The binder covers a surface of helices and loops that joins an early stretch of the target's chain to its C-terminal end. The target is Xenopus ASC (apoptosis-associated speck-like protein containing a CARD), and the binder is a 67-residue minibinder that meets it with two helices.

Target sequence: MGLQQSKMLPTKTADDLINKLPRSTLRETLVKTLEMLGRGQFNEFKERLSGWDVSPGYERIPMGSLQGADVGKVADLIIDYYKNSYGVKVTLGVLGAIGAKSAANHLEKIKEMSL

Starting binder: SSEAERAALEAEYDALFRELFSAAFKYHALRAGAGGEEKERLLREHRRQARRIRRRLYRVIDRLEAQ

A model of the two together, with the target as the first chain:
């Protein structure tokens, strides 16, 4: 179920819709994207994510939280720390930085074709 | 009742997002096995479907926000 809607204004943009996305749908999308990574790439993803130069107002995910984490746990951490819109932005940035072009393109295309 | 109406709208909200993303995943998977002309046809069909789903979604959002 979505968030309480009483104070939200109608939105007409893709960025606004991503913030309305139910957690379960976003989590599934992130998991499917991260499952495209081979083991080495996934480890590299976690390392780069923990060191990501996040925007003011956000905290970095500690490497201790990511060590040993599977794709589901990593997706949960991204959503917990960064929420919908920024979580997707960070994920795309990190995928790009590690050269995971297929995964980055997949996530970007799903966003474009859905929202 | 007003409570029943809101519950139905919230269920439709969740279902429409699920449908929208499911359609995107299906299109993305189908295009991987398709050649040029077929890929373009799949894209056009997906865009039409996605537009219909998004229109319904925006109407549901508007109704929820009006409450």
């Amino acid at each position: 179920m979505g968030l309480q809607q009483s104070k939200m204004l109608p939105t007409k943009t893709a960025d606004d819709l991503i913030n309305k996305l139910p957690r379960s749908t976003l989590r599934e999308t992130l998991v499917k994207t991260l499952e495209m990574l081979g083991r080495g790439q996934f480890n590299e993803f976690k390392e780069r994510l923990s060191g990501w130069d996040v925007s003011p107002g956000y905290e970095r995910i500690p490497m201790g939280s990511l060590q040993g984490a599977d794709v589901g746990k990593v997706a949960d951490l991204i959503i917990d720390y960064y929420k919908n819109s920024y979580g997707v932005k960070v994920t795309l940035g990190v995928l790009g930085a590690i050269g995971a072009k297929s995964a980055a393109n997949h996530l970007e295309k799903i966003k474009e074709m859905s929202l | 009742s007003s409570e029943a109406e809101r519950a139905a709208l919230e269920a439709e909200y969740d279902a429409l997002f699920r449908e929208l993303f499911s359609a995107a995943f299906k299109y993305h998977a189908l295009r991987a096995g398709a050649g040029g002309e077929e890929k373009e046809r799949l894209l056009r069909e997906h865009r039409r479907q996605a537009r219909r789903i998004r229109r319904r979604l925006y109407r549901v959002i508007d109704r929820l926000e009006a409450q």

Every structure and binding outcome here comes from computation, not experiment. Each mutant is built on the best design so far, called the parent, and compared with it. All swaps are in the binder.

## Mutant 1: H28F

Q: What does H28F do to the interaction with the target?

A: It is predicted to tighten it greatly. On the binder's first helix, H28 touches only target K109, whereas F28 also reaches I110 and M113. A nonpolar ring probably suits these greasy side chains better than polar histidine does. This mutant becomes the parent.

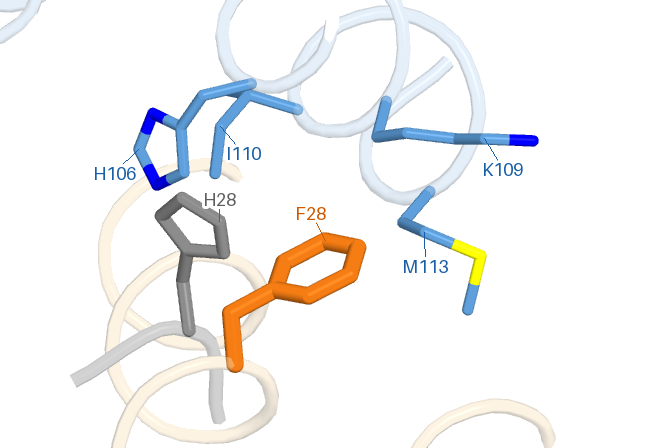
H28F beside target H106, K109, I110 and M113, with the old side chain gray, the new one orange and target residues blue. These views use one predicted model apiece and draw its polar contacts as dashes; the description keeps to bonds found in a majority of the models.

## Mutant 2: Y13M/D62E

Q: Would dropping Y13M/D62E from the panel mean missing a better binder?

A: Yes, it is predicted to bind better. On the first helix, Y13 hydrogen-bonds to the backbone of target K20 and rests against K20 and P22, while M13 only grazes K20. Position 62, on the second helix, makes no lasting contact with either side chain. The contacts don't explain the gain, and both swaps carry forward.

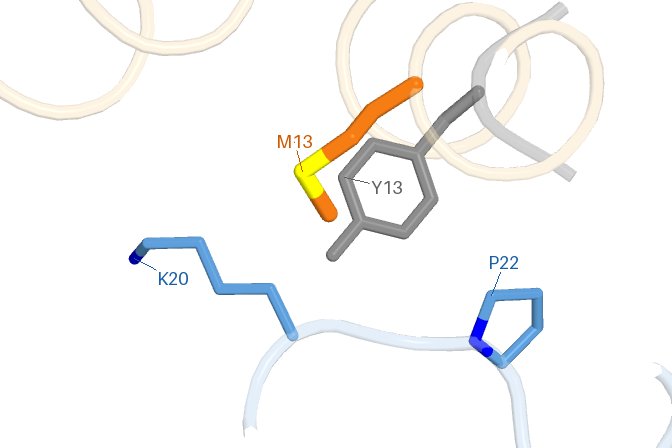
Y13M with target K20 and P22.

## Mutant 3: R18I/A24S

Q: Is binding lost with R18I/A24S?

A: No, the prediction is a gain. Both swaps lie on the first helix. Position 18 brushes target P22 and T25 before and after. A24 has only light contacts, but the small hydroxyl of S24 hydrogen-bonds to target S114. Binder F28 also picks up target H106, while binder E65 loses a salt bridge to target K12. The new hydrogen bond may help, though neither swap is tested alone. Both join the parent.

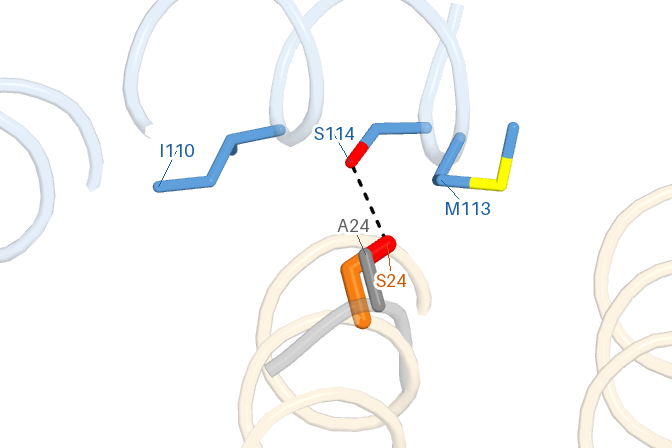
A24S with target I110, M113 and S114.

## Mutant 4: R54M

Q: Is the R54M variant a stronger binder?

A: No, it is predicted to be far weaker, with no reliable placement on the target. From the second helix, R54 hydrogen-bonds to the backbone of target S114 and lies against L115. Methionine is long but cannot donate that bond, which likely explains the loss. The parent stays.

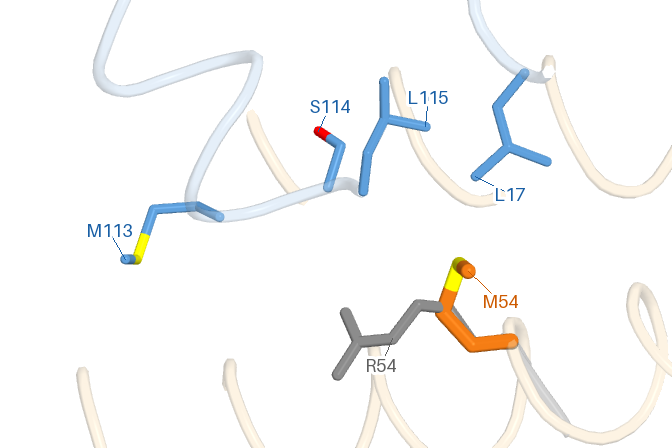
R54M laid onto the parent's pose, with target L17, M113, S114 and L115.

## Mutant 5: F17Y

Q: What verdict would you give F17Y for binding the target?

A: Very unfavourable, as predicted binding falls sharply. On the first helix, F17 nestles among target L17, K20, L21 and P22. With Y17 the binder repositions, and the ring meets target L9 and L17 instead. Binder M13, L20 and F21 lose target K20, S114 and T25, respectively. The largely nonpolar site seems to have no place for a hydroxyl, and F17 stays.

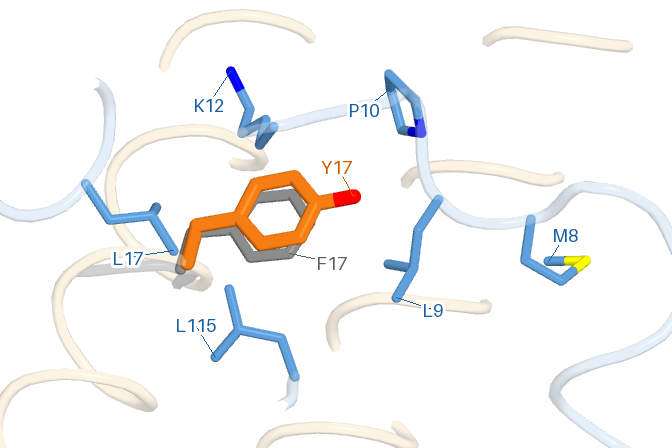
F17Y with the old binder laid onto the new pose, near target L9, P10, L17 and L115.

## Mutant 6: H46L

Q: Is H46L something I'd regret ordering, binding-wise?

A: Probably, since predicted binding is much worse and the bound arrangement becomes uncertain. H46, on the second helix, rests on target M113 and hydrogen-bonds to its backbone. Leucine could offer greasy contact but no hydrogen bond, so the polar ring appears to matter. The parent keeps it.

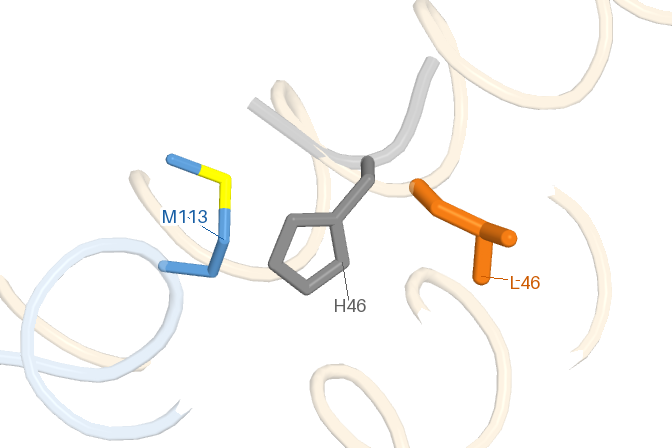
H46L laid onto the parent's pose, with target M113.

## Mutant 7: Y58T/E65N

Q: What does Y58T/E65N do to the interaction with the target?

A: It loosens the modelled interaction greatly. On the second helix, Y58 leans on target L17 and E65 skims K20, but neither replacement holds a contact. The binder settles differently, and its M13 and I61 leave target K20. Threonine may be too short to reach, though the swaps cannot be judged separately. Neither is kept.

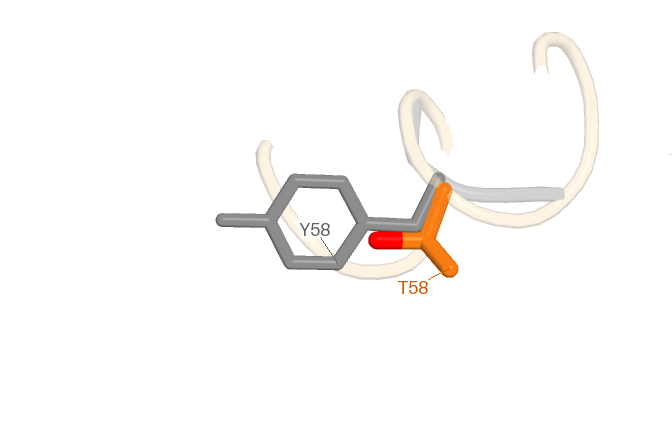
Y58T with the old binder laid onto the new pose, and no target residue close enough to draw.

## Mutant 8: F21Y/F28Y

Q: If I skip F21Y/F28Y, do I miss a better binder?

A: No, predicted binding drops steeply, and no dependable complex emerges. Binder F21 sits mid-interface against target L21, T25, I110, S114 and L115, while F28 covers H106, K109, I110 and M113. Burying a hydroxyl without a partner is costly, and that could apply at either position. Both phenylalanines stay.

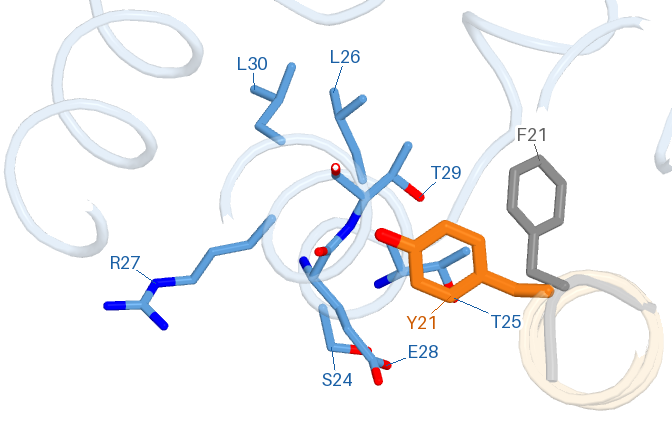
F21Y laid onto the parent's pose, near target T25, L26, E28 and T29.

## Mutant 9: F21M

Q: Is binding lost with F21M?

A: Yes, the predicted decline is large. M21 gives up the ring's contacts and touches target T29 and M113 instead. Binder F28 loses target H106, binder H46 loses its hydrogen bond, and binder R54 trades the backbone of target S114 for those of M113 and L115. Being hydrophobic is apparently not enough without the ring's shape. The parent is unchanged.

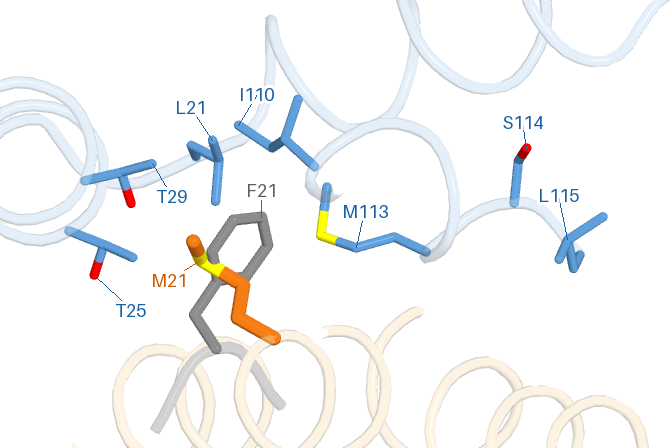
F21M with target L21, T25, T29, I110, M113, S114 and L115.

## Mutant 10: D14V/S24H

Q: Is the D14V/S24H variant a stronger binder?

A: No, it is modelled as much weaker, with no trustworthy fit. On the first helix, D14 touches target P22 and S24 hydrogen-bonds to target S114. Histidine may crowd the space serine fills, and valine removes a charge while favouring helices less. Either could be responsible, and neither goes forward.

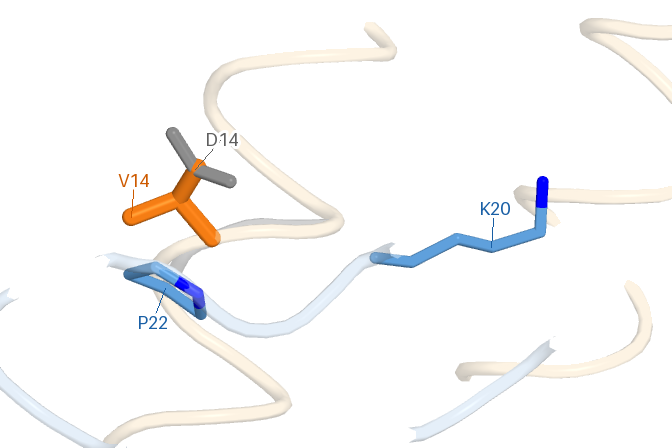
D14V laid onto the parent's pose, with target K20 and P22.

## Mutant 11: F17D/I18Q

Q: How would you rate F17D/I18Q for binding the target?

A: Very unfavourably, as predicted binding plunges and the binder's position is unresolved. Aspartate replaces the ring beside target L17 and L21 with a short, charged group. That seems the likelier cause, since binder I18 only skims target P22 and T25, but the pair does not isolate it. The parent stands.

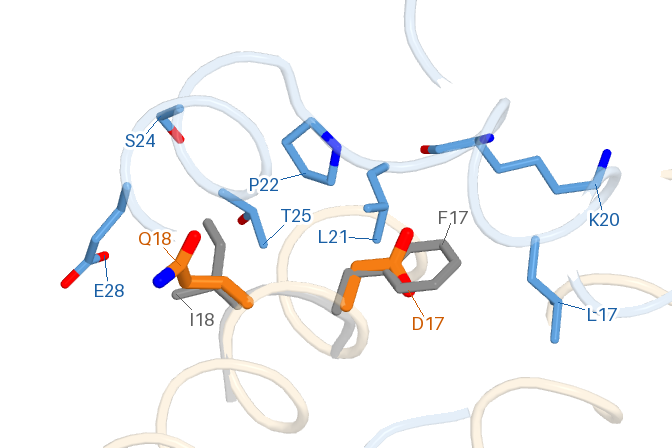
F17D/I18Q laid onto the parent's pose, near target L17, K20, L21, P22 and T25.

## Mutant 12: F17L/L20M

Q: Would I regret ordering F17L/L20M?

A: Probably, because it is expected to bind far worse. Of the ring's partners, the new leucine keeps only target K20, while binder M20 touches target S114 as L20 did. Binder I18 moves closer to target P22, and binder H46 loses its hydrogen bond. Binder R54 stops resting on target L115 and bonds to the backbones of M113 and L115 instead of S114. Leucine may underfill the ring's site, though L20M could contribute. Both swaps are discarded.

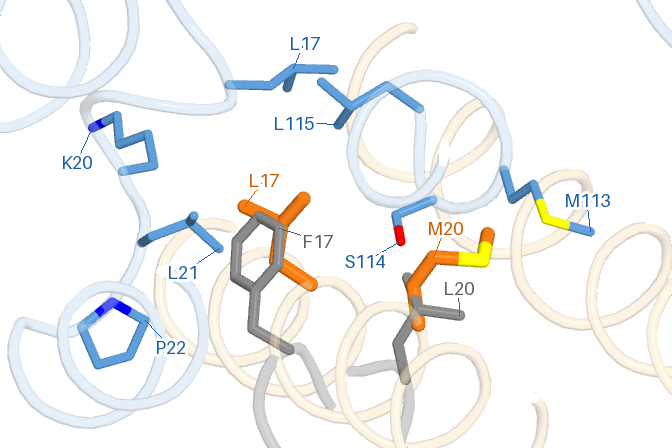
F17L/L20M with target L17, K20, L21, P22 and S114.

## Mutant 13: F21Q/F25I

Q: What does F21Q/F25I do to the interaction with the target?

A: It is predicted to loosen it severely, leaving no well-defined complex. Glutamine brings a polar amide to the site by target L21 and I110. One helical turn along, binder F25 spans target E28, T29, K32 and I110, a stretch that isoleucine may be too short to cover. Either change could do the damage, and the parent keeps both rings.

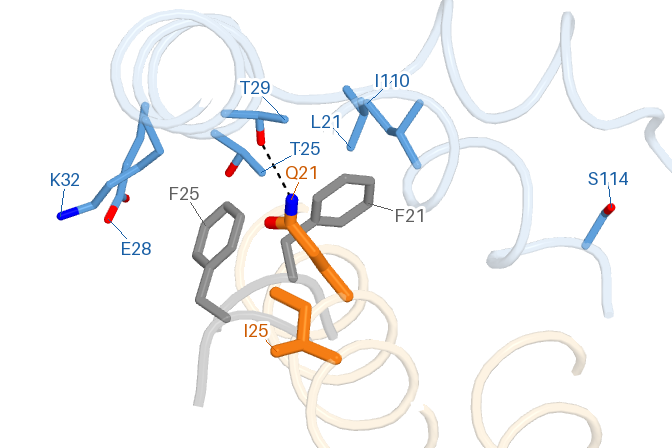
F21Q/F25I with target L21, T25, E28, T29, K32, I110 and S114.

## Mutant 14: F21Y/F25Q

Q: Would leaving out F21Y/F25Q mean missing a better binder?

A: No, computed binding is far poorer, and the placement is doubtful. Glutamine removes the flat face that binder F25 lays across target T29 and I110. F21Y also appears in mutant 8, which makes its hydroxyl a suspect, but it has a companion swap both times. The parent remains.

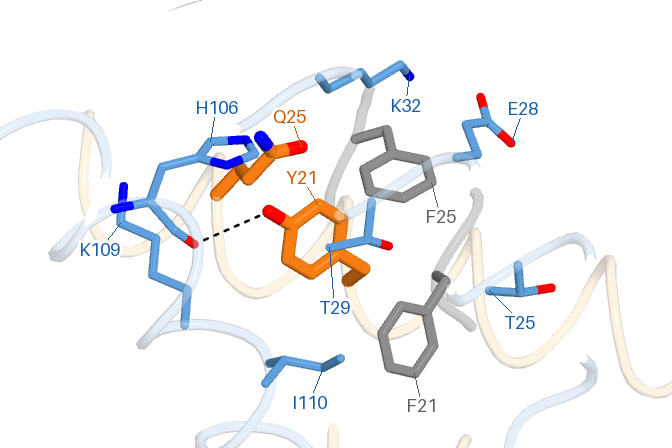
F21Y/F25Q with target T25, E28, T29, K32, H106, K109 and I110.

## Mutant 15: F17N

Q: Is binding lost with F17N?

A: Yes, predicted binding falls a long way, without a credible docking arrangement. Asparagine is small and polar, so it probably cannot cover target L17, L21 and P22 as the ring does. Even an uncharged polar group seems unsuitable here, and F17 is retained.

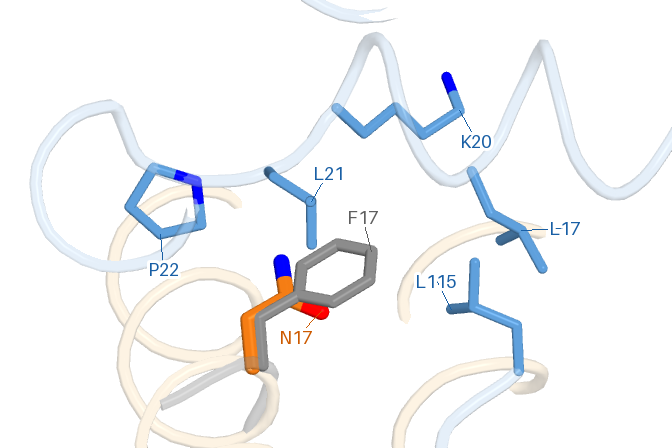
F17N laid onto the parent's pose, with target L17, K20, L21, P22 and L115.

## Mutant 16: F17M

Q: Is the F17M variant a stronger binder?

A: No, it is predicted to be far weaker, and where it sits is unclear. Methionine is nonpolar, yet slimmer and more flexible than phenylalanine. With the other swaps at this position, this suggests that the site around target L21 and P22 favours a broad, rigid, wholly nonpolar side chain. The parent holds.

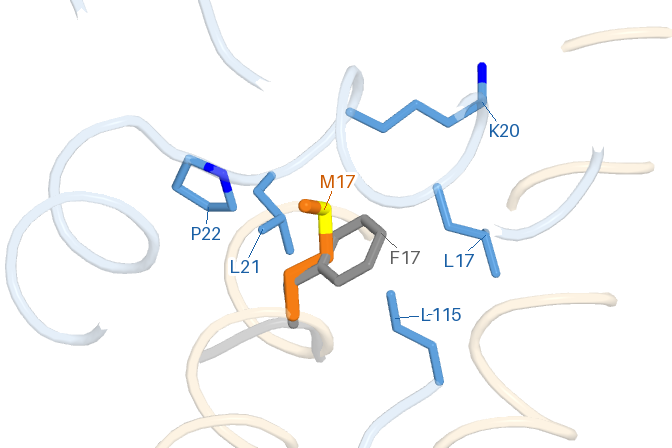
F17M laid onto the parent's pose, with target L17, K20, L21, P22 and L115.

## Mutant 17: A50V/E65D

Q: What is the verdict on A50V/E65D for binding the target?

A: Unfavourable, as predicted binding goes down. On the second helix, A50 grazes target M113 and V50 grazes S114 as well, while position 65 stays in light contact with target K20. Binder H46 loses both its hydrogen bond and its packing with target M113, and binder F28 loses H106. Valine's extra bulk may displace nearby H46, though E65D is not ruled out. Neither swap is adopted.

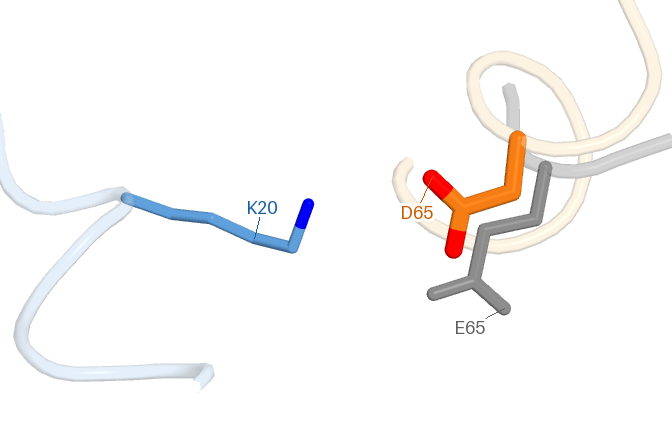
E65D with target K20.

## Mutant 18: F21R/E62I

Q: Is F21R/E62I an order I'd regret?

A: Probably, as expected binding is much worse and no convincing complex forms. Arginine brings a charge to the site lined by target L21, I110 and L115. Binder E62 has no persistent target contact, so F21R is the likelier cause, although it is not tested alone. The parent stays.

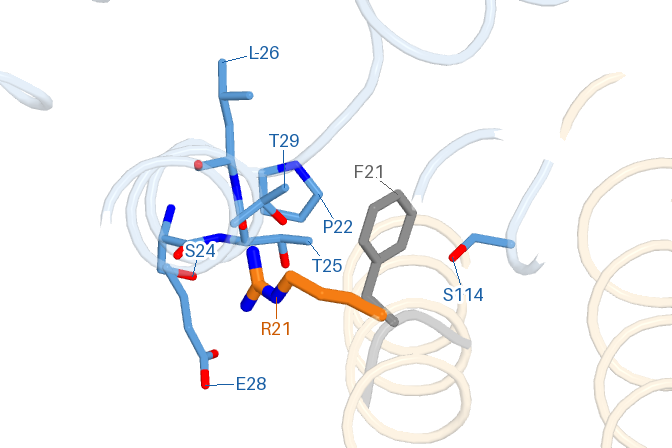
F21R laid onto the parent's pose, near target P22, T25, E28, T29 and S114.

## What the target wants

The best design is mutant 3, which carries Y13M/R18I/A24S/H28F/D62E. It is predicted to bind far better than the starting binder, and its modelled interface is confident.

Final binder: SSEAERAALEAEMDALFIELFSASFKYFALRAGAGGEEKERLLREHRRQARRIRRRLYRVIERLEAQ

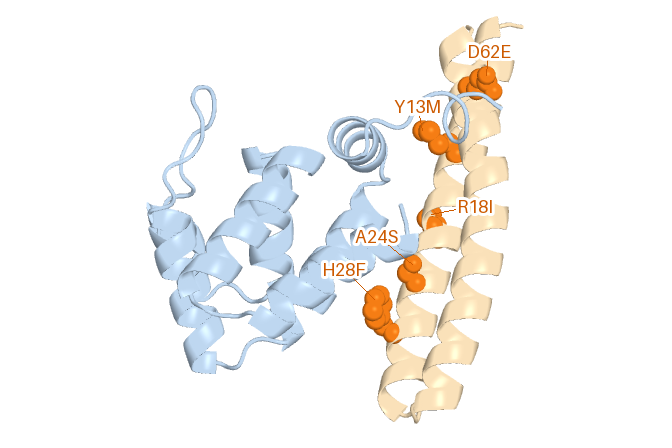
The final complex, with the target pale blue, the binder pale orange and side chains that differ from the start as orange spheres.

The predictions favour a row of phenylalanines on the binder's first helix. F17 covers target L17, K20, L21 and P22, F21 sits among L21, T25, I110, S114 and L115, and F28 reaches from H106 to M113. Binder F25, by target T29 and I110, also looks worth keeping, though it is only changed alongside F21.

On the second helix, they favour hydrogen-bond donors facing the target's C-terminal backbone, with H46 at target M113 and R54 at target S114. With less certainty, because the evidence comes from paired swaps, they also favour small side chains at binder S24 and A50, and the reach of Y58 to target L17.

The changes to avoid, by these predictions, are polar, charged or slimmer side chains at binder positions 17 and 21, and nonpolar replacements at 46 and 54. Even tyrosine is a poor modelled substitute for F17.